# Side-chain substitutions in a minibinder against dehydrogenase/reductase SDR family member 6

The target was dehydrogenase/reductase SDR family member 6.

Target sequence: MGRLDGKVIVLSAGAQGIGRAAAIAFAKEGAQVTATDINGEKLKELDGHPGIKTKVVDVTKKDQVEALAKEFDHVDVLFNVAGFVHHGSILDCEEADWDFTMNVNVRSMYLMSRAFLPKVTNHPARPFTPPDL

Starting binder sequence: GMSKREKLRELRIEYRLRNAQFMTALYNQYRDPDDPDENEKFGKEAVDHAVELTDRFEEKLEEIRRS

Folding the sequences together gives this model.
């Protein structure tokens, strides 16, 4: 039985690199992983991997993030890899391009956190009694 | 005193910050995305982080339920 047996994990930028490595490692430990990325072709390389479902999602788009979150009642881990995507050559990166990239990364983490953090508190094995309003 | 709703909001903030801190710390260590040895090491560290995060989060949720 793995260290993450039965845990529900959603992660962004899962198609390659450290995001793919994390998705595979989580699934190897028994997690139910949804690996998202904008790059559908690279995501197909994970198709059929035990414990991994793939979904093409642009995490900078509110409607796509909200649609993804609706597929989950509960999430144990939200792993926001997309906000830490590698830098290209700094010699080719004007200040405005850098500012835009950082703003997009922060926005994507905001959108994902806003949509998913309520799902993290809705744990099925330990239901939270809603506070009276 | 803090309401359960406020405690949940603070827990959600802590959860996000711990994930961001983890990613920032390890992103600086892992510079070659095509290196399978580095990716494997990152995967093992990501599992350790996820186990610690879920254990802590479950503990905190239980405390809030009892409060």
């Amino acid at each position: 039985m793995g260290r993450l047996d039965g845990k529900v994990i959603v992660l962004s930028a899962g198609a390659q690199g450290i995001g793919r490595a994390a998705a595979i490692a989580f699934a190897k430990e028994g997690a139910q992983v949804t690996a998202t990325d904008i790059n559908g072709e690279k995501l197909k390389e994970l198709d059929g991997h035990p414990g991994i479902k793939t979904k093409v999602v642009d995490v900078t788009k509110k409607d796509q993030v909200e649609a993804l979150a609706k597929e989950f009642d509960h999430v144990d881990v939200l792993f926001n890899v997309a906000g830490f995507v590698h830098h290209g050559s700094i010699l080719d990166c004007e200040e405005a391009d850098w500012d835009f990239t950082m703003n997009v990364n922060v926005r994507s983490m905001y959108l994902m956190s806003r949509a998913f953090l309520p799902k993290v508190t809705n744990h099925p094995a330990r239901p939270f009694t809603p506070p009276d309003l | 005193g803090m309401s359960k709703r406020e405690k949940l909001r603070e827990l959600r903030i802590e959860y996000r910050l711990r994930n961001a801190q983890f990613m920032t710390a390890l992103y600086n260590q892992y510079r070659d995305p095509d290196d399978p040895d580095e990716n494997e090491k990152f995967g093992k560290e990501a599992v350790d982080h996820a186990v610690e995060l879920t254990d802590r989060f479950e503990e905190k949720l239980e405390e809030i339920r009892r409060s």

All structures and binding effects described here were predicted by computation, and none was measured in a laboratory.

## Trial 1

Phenylalanine 42 to tyrosine and valine 51 to alanine together made a poorer predicted binder than the starting design. On the binder's second helix, Phe42 had lain against the target's Ile18, Ala22 and Phe79, whereas tyrosine retained only Ile18. Ala51 scarcely reached target Arg3 and Leu4, which valine had covered. Either a hydroxyl in a nonpolar patch or the shortened side chain could have been responsible.

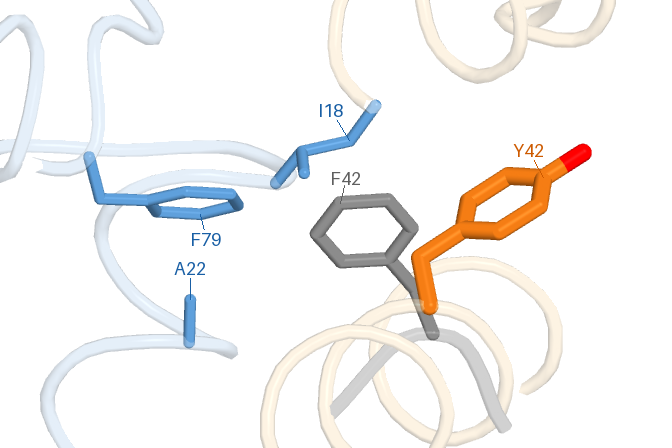
Phenylalanine 42 to tyrosine beside target Ile18, Ala22 and Phe79, with the old side chain gray, the new one orange and target residues blue. The close-ups each come from a single predicted structure, whose polar contacts are dashed; the text goes by what most predictions agree on, which may be fewer bonds.

## Trial 2

Glycine 43 to tyrosine with leucine 61 to tryptophan scored far below the starting design. Tyr43 pressed against target Ala21 and Ala25, which glycine had only grazed, and Trp61 exchanged target Thr121 for His123, Arg126 and Phe128. Elsewhere, binder Met23 lost target Phe84 and binder Val47 lost target Leu4, suggesting that the added bulk disturbed the fit of both helices.

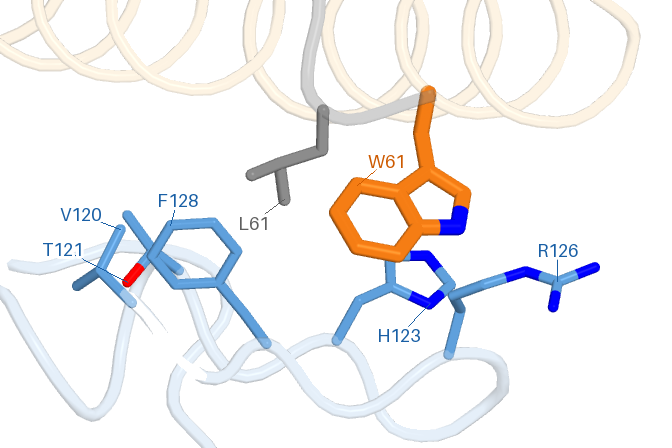
Leucine 61 to tryptophan, with target Thr121, His123, Arg126 and Phe128.

## Trial 3

Tyrosine 15 to histidine and tyrosine 27 to arginine, both in the first helix, left predicted affinity about the same. Tyr15 had hydrogen-bonded to the backbone of target Asp76 and Leu78 and rested on Leu117 and Val120; histidine made only glancing contacts. In a shifted pose, Arg27 gave up target Phe84 and His86 for Val81 and a hydrogen bond to the Ala82 backbone. Gains and losses may have cancelled.

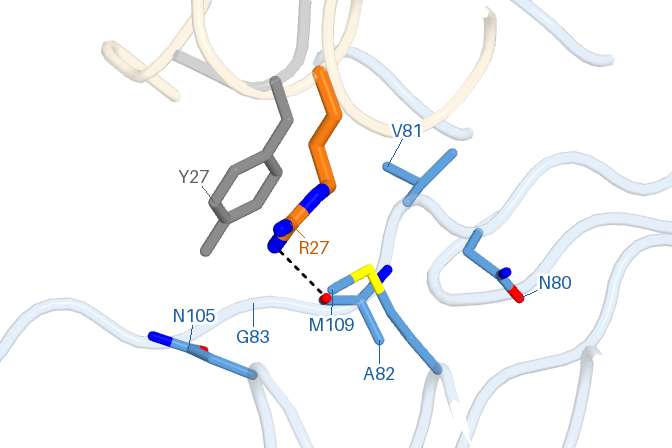
Tyrosine 27 to arginine near target Asn80, Val81 and Ala82, with the old binder superimposed on the new pose.

## Trial 4

With glutamate 58 to aspartate and arginine 65 to leucine, the binder scored level with the starting design. Asp58 preserved the salt bridge to target Lys7 without glutamate's close approach to the like-charged Asp76. Leu65, near the end of the second helix, settled against target Arg126. Neither apparent gain translated into an advantage.

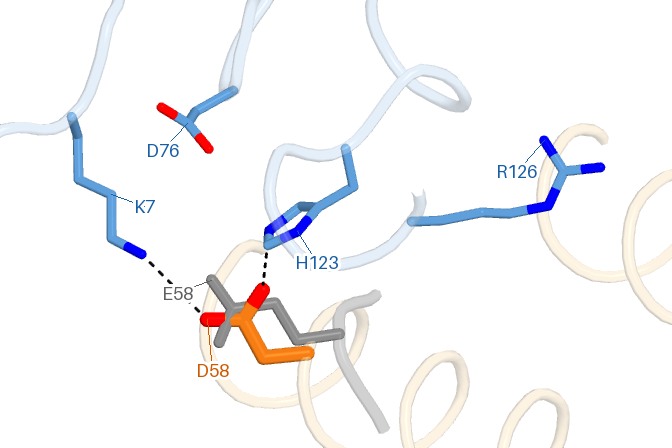
Glutamate 58 to aspartate, with target Lys7, Asp76, His123 and Arg126.

## Trial 5

Leucine 8 to glutamine together with isoleucine 64 to threonine was predicted to diminish binding. Both original side chains had touched target Phe128, and Leu8 also met Thr121. As the pose shifted, Gln8 moved to target Pro131 and Leu133, while Thr64 found no lasting partner. Removing the nonpolar cover from the Phe128 ring was a plausible cause.

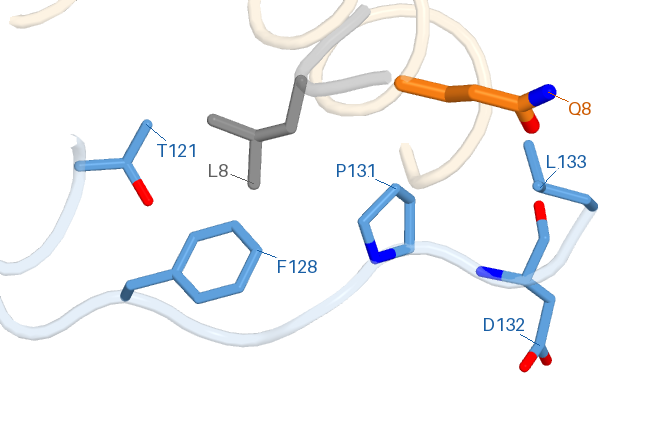
Leucine 8 to glutamine, with target Thr121, Phe128, Pro131 and Leu133.

## Trial 6

Phenylalanine 22 to leucine and glutamate 58 to tyrosine produced no appreciable change in predicted affinity. The binder shifted, and Leu22 lacked the contact that phenylalanine had made with target Phe79. Tyr58 traded the salt bridge for packing against target Lys7 and His123 and hydrogen bonds to Asp76 and His123, which may have compensated.

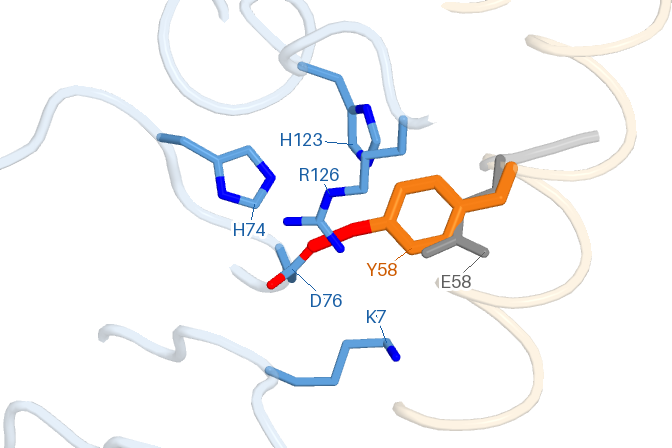
Glutamate 58 to tyrosine, with target Lys7, Asp76 and His123.

## Trial 7

The variant carrying alanine 46 to lysine and arginine 65 to glycine underperformed in silico. Lys46 still touched target Phe26 and Phe79, but brought a long, charged side chain to an aromatic surface, and the pose moved. Gly65 lost only a faint contact with target Arg126, although glycine could also have loosened the end of the helix.

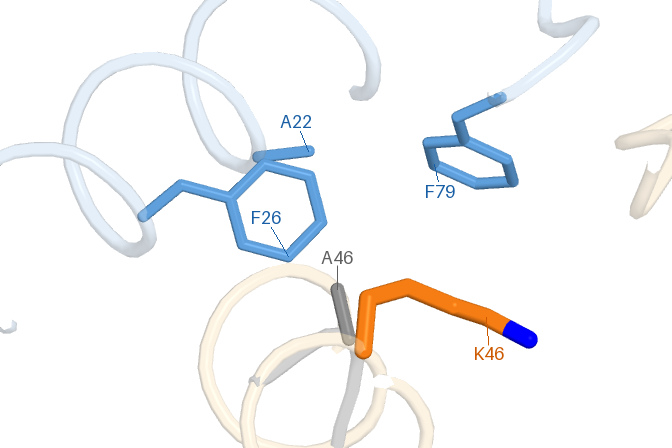
Alanine 46 to lysine beside target Ala22, Phe26 and Phe79.

## Trial 8

Predicted affinity was lower after the substitutions tyrosine 15 to asparagine and glutamate 58 to glutamine. Asn15 merely brushed target Val120, forfeiting tyrosine's backbone hydrogen bonds, and neutral Gln58 could not form the salt bridge to target Lys7. The pose shifted, and the new contacts elsewhere apparently did not make up for losing both anchors.

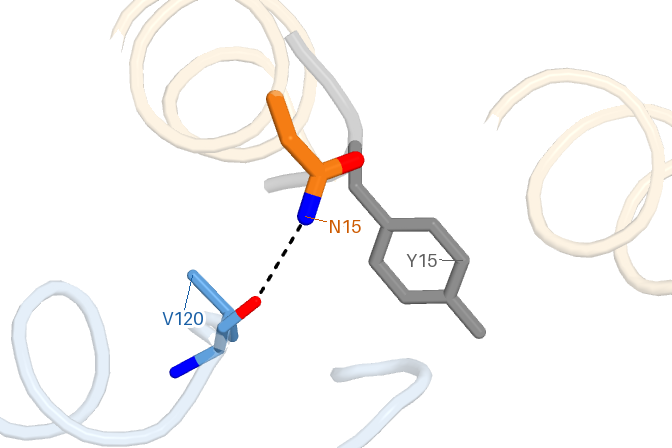
Tyrosine 15 to asparagine near target Val120, with the old binder overlaid on the new pose.

## Trial 9

Proline 33 to serine with phenylalanine 42 to isoleucine outperformed the starting design in silico, and this variant became the working design. Ile42 kept target Ile18 and exchanged Ala22 and Phe79 for Ala21. Binder Leu26 now reached target Ile18, and binder Ala46 reached target Ala22, so the smaller nonpolar side chain may have let its neighbours settle closer.

Ser33, in the loop between the helices, made no steady contact where proline had skimmed target Gly17. An effect on the loop itself could not be excluded.

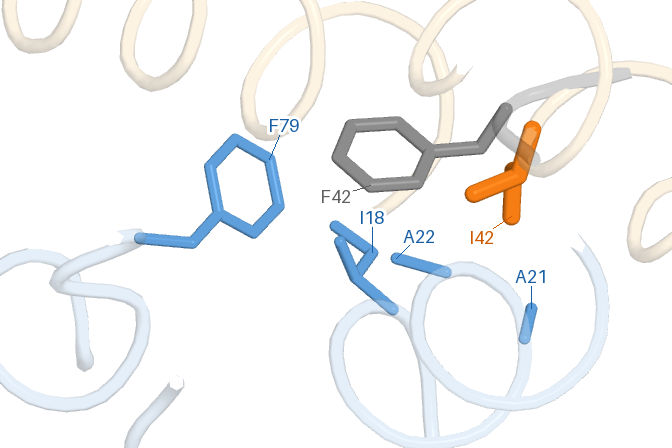
Phenylalanine 42 to isoleucine, with target Ile18, Ala21, Ala22 and Phe79.

## Trial 10

Arginine 12 to valine and arginine 16 to glutamate were jointly predicted to boost binding, and both were carried into the working design. These residues lay a turn apart on the first helix. Val12 stayed against target Leu117 but gave up arginine's packing and hydrogen bond with Thr121. Glu16 also kept Leu117 and added a hydrogen bond to target Ser113. A compact nonpolar group beside a hydrogen-bond acceptor may have suited this leucine and serine better than two long cations.

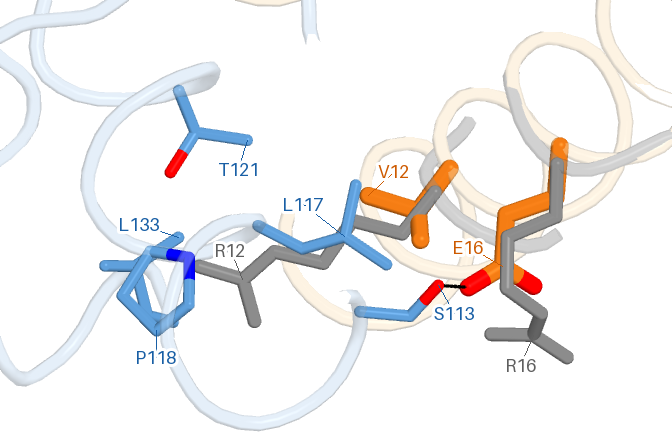
Arginine 12 to valine and arginine 16 to glutamate, with target Ser113, Leu117 and Thr121.

## Trial 11

Valine 12 to arginine, combined with tyrosine 27 to arginine, scored about the same as the working design and was not retained. Arg12 left target Leu117 and recovered its hydrogen bond to Thr121. Arg27 exchanged packing on target Ile18 and His86 for hydrogen bonds to the backbone of Asn80, Val81 and Ala82. The tolerated reversion hinted that Glu16 mattered more than Val12 in the previous trial, though the accompanying substitution left this uncertain.

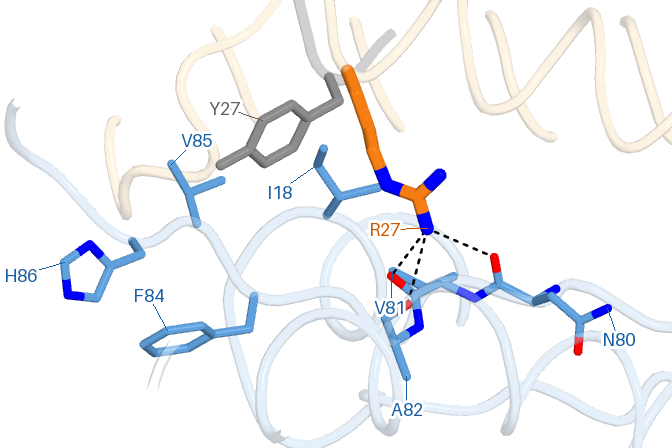
Tyrosine 27 to arginine, with target Ile18, Asn80, Val81, Ala82 and His86.

## Trial 12

Methionine 23 to valine and valine 47 to tyrosine yielded a much poorer predicted binder. Met23 had spanned target Phe79, Val81 and Phe84, but the shorter valine reached only Phe79. Val47 had nestled among target Arg3, Leu4, Ala25, Phe26 and Glu29; tyrosine lost Ala25 and Phe26, and neighbouring binder Asp48 lost its salt bridge to Arg3. One side chain was probably too short for its site and the other too large.

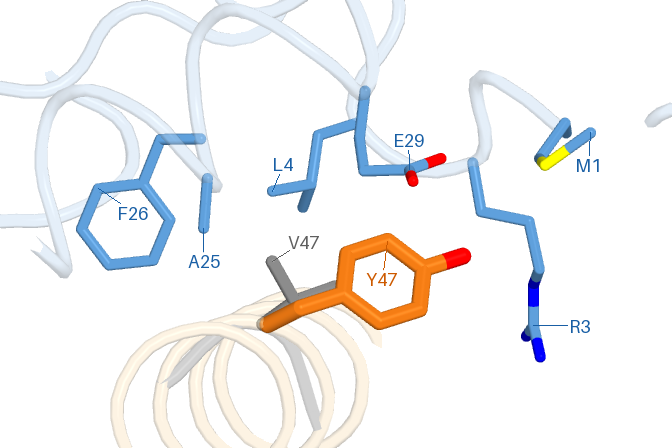
Valine 47 to tyrosine among target Arg3, Leu4, Ala25, Phe26 and Glu29.

## Trial 13

Threonine 54 to valine plus phenylalanine 57 to leucine matched the working design in silico. Position 54 switched from target Asp76 to Lys7. Leu57 kept target Val120 but released Thr121, which binder Leu61 took up instead. This stretch of the second helix seemed to accommodate modest nonpolar replacements.

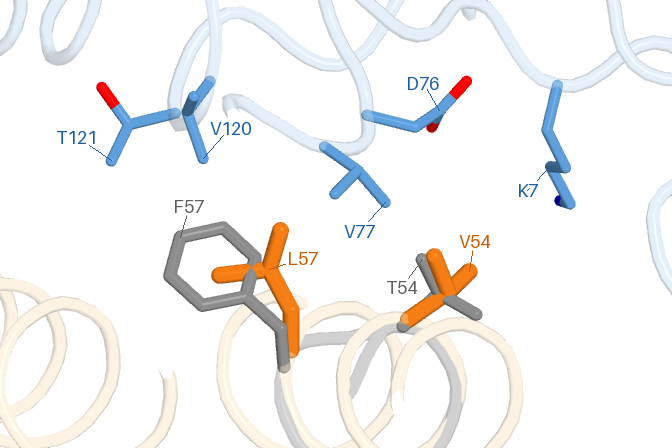
Threonine 54 to valine and phenylalanine 57 to leucine, with target Lys7, Asp76, Val120 and Thr121.

## Trial 14

Predicted affinity was far lower with asparagine 19 to aspartate and valine 47 to proline. Asn19 had hydrogen-bonded to the backbone of target Leu78, and aspartate, which lacks the amide donor, lost that bond. Pro47 retained target Ala25, Phe26 and Glu29 but not Arg3 or Leu4. Proline may also have strained the middle of the second helix.

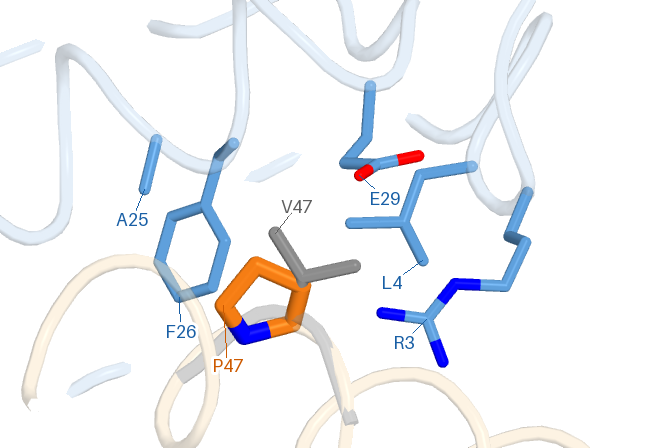
Valine 47 to proline, with target Arg3, Leu4, Ala25, Phe26 and Glu29.

## Trial 15

Phenylalanine 22 to histidine with phenylalanine 57 to tyrosine underperformed the working design by a wide margin. His22 still met target Phe79, and Tyr57 kept target Val120 and Thr121 while adding a hydrogen bond to the Val120 backbone. These local contacts did not explain the decline. Burying polar groups may have been costly, and elsewhere binder Met23 and Tyr27 lost target Phe84 and His86, respectively.

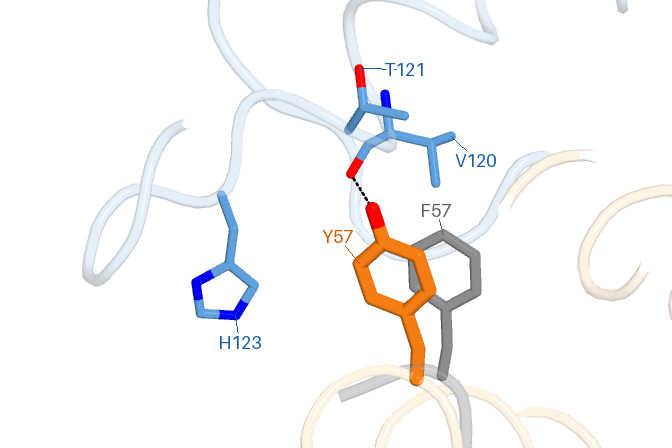
Phenylalanine 57 to tyrosine beside target Val120, Thr121 and His123.

## Trial 16

Tyrosine 15 to lysine and glycine 43 to valine were predicted to diminish binding greatly. Lys15 held the backbone hydrogen bond to target Asp76 but lost the one to Leu78, along with the packing on Leu117 and Val120. Val43 pressed on target Ala21 and Ala25, as tyrosine had in trial 2. Both enlargements of Gly43 accompanied large losses, suggesting little room there, although neither was tested alone.

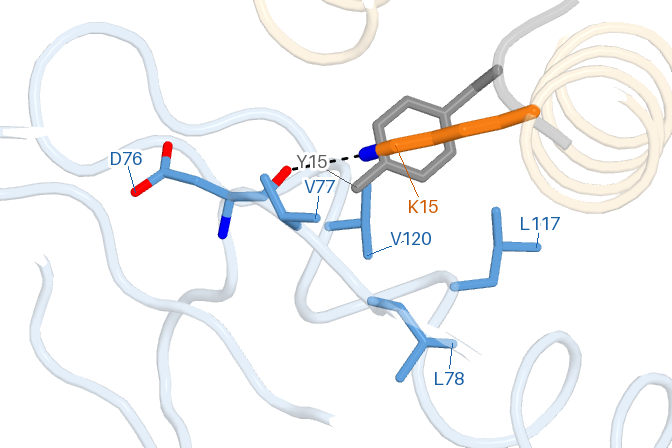
Tyrosine 15 to lysine, with target Asp76, Leu78, Leu117 and Val120.

## Trial 17

The combination of phenylalanine 22 to valine and glutamate 58 to serine scored below the working design. Neither new side chain held a steady contact, so the packing on target Phe79 and the salt bridge to target Lys7 both disappeared. In trial 6, Tyr58 had supplied alternative interactions when the same two were lost; serine was probably too short to do so.

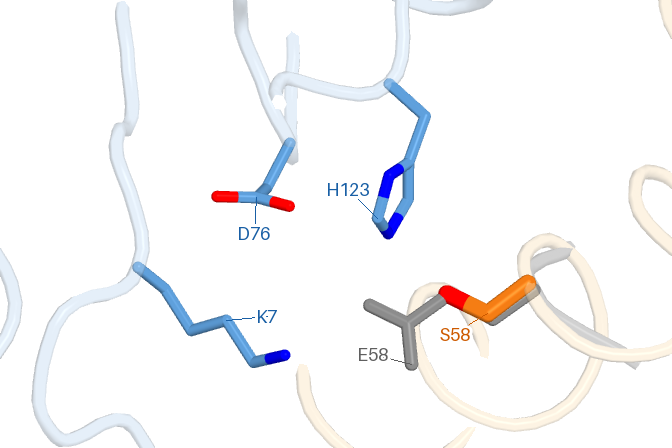
Glutamate 58 to serine, with target Lys7, Asp76 and His123.

## Trial 18

Phenylalanine 22 to tyrosine and asparagine 28 to threonine gave a poorer predicted binder. Position 28 had no steady target contact in either form, and Tyr22 remained against target Phe79, while binder Tyr27 lost target His86. The contacts offered no clear explanation, but as with histidine, a polar ring at position 22 may have been ill suited to its nonpolar partner.

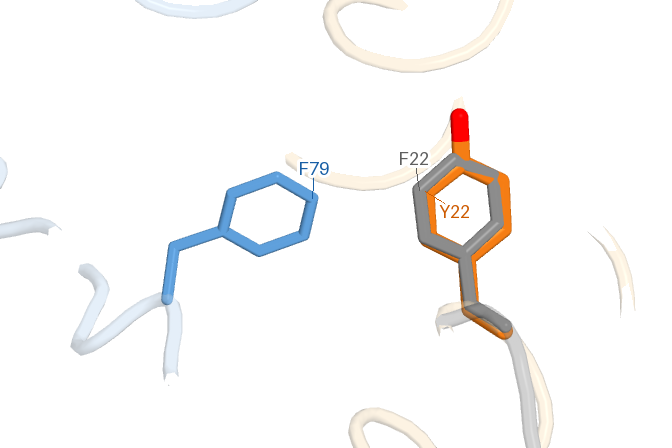
Phenylalanine 22 to tyrosine beside target Phe79.

## The final design

The best design was the one reached in trial 10, combining arginine 12 to valine, arginine 16 to glutamate, proline 33 to serine and phenylalanine 42 to isoleucine. It scored far above the starting design, and its interface was predicted with confidence.

Final binder sequence: GMSKREKLRELVIEYELRNAQFMTALYNQYRDSDDPDENEKIGKEAVDHAVELTDRFEEKLEEIRRS

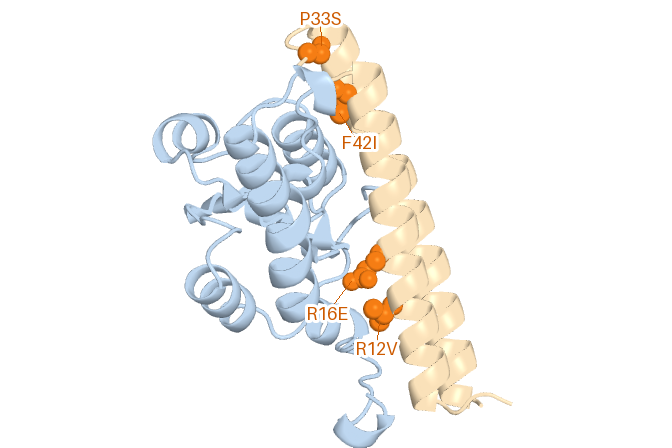
The final complex, with the target pale blue, the binder pale orange and side chains that differ from the start shown as orange spheres.

## What the target wants from a binder

Because substitutions came in pairs, preferences at single positions remained inferences. On the binder's first helix, the predictions favored Tyr15 and Asn19 for hydrogen bonding to the target backbone at Asp76 and Leu78, and Glu16 for reaching target Ser113. They also favored nonpolar Phe22 against target Phe79 and the long Met23 across target Phe79, Val81 and Phe84. Positions 12 and 27 appeared more permissive, with arginine tolerated at both.

On the second helix, the predictions favored small or compact residues facing the target helix from Ile18 to Glu29: Ile42, Gly43, Ala46 and Val47, followed by Val51 against target Arg3 and Leu4. Position 58 did best when it engaged target Lys7, through either an acid or tyrosine. Binder Leu8 and Ile64 provided nonpolar cover for target Phe128.

The changes to avoid, according to the predictions, were bulk at positions 43 and 47, proline within the helix, lysine at 15 or 46, shorter side chains at 23 or 51, and polar rings at 22, 42 or 57. Giving up a backbone hydrogen bond or the salt bridge to target Lys7 was also disfavored unless other contacts compensated.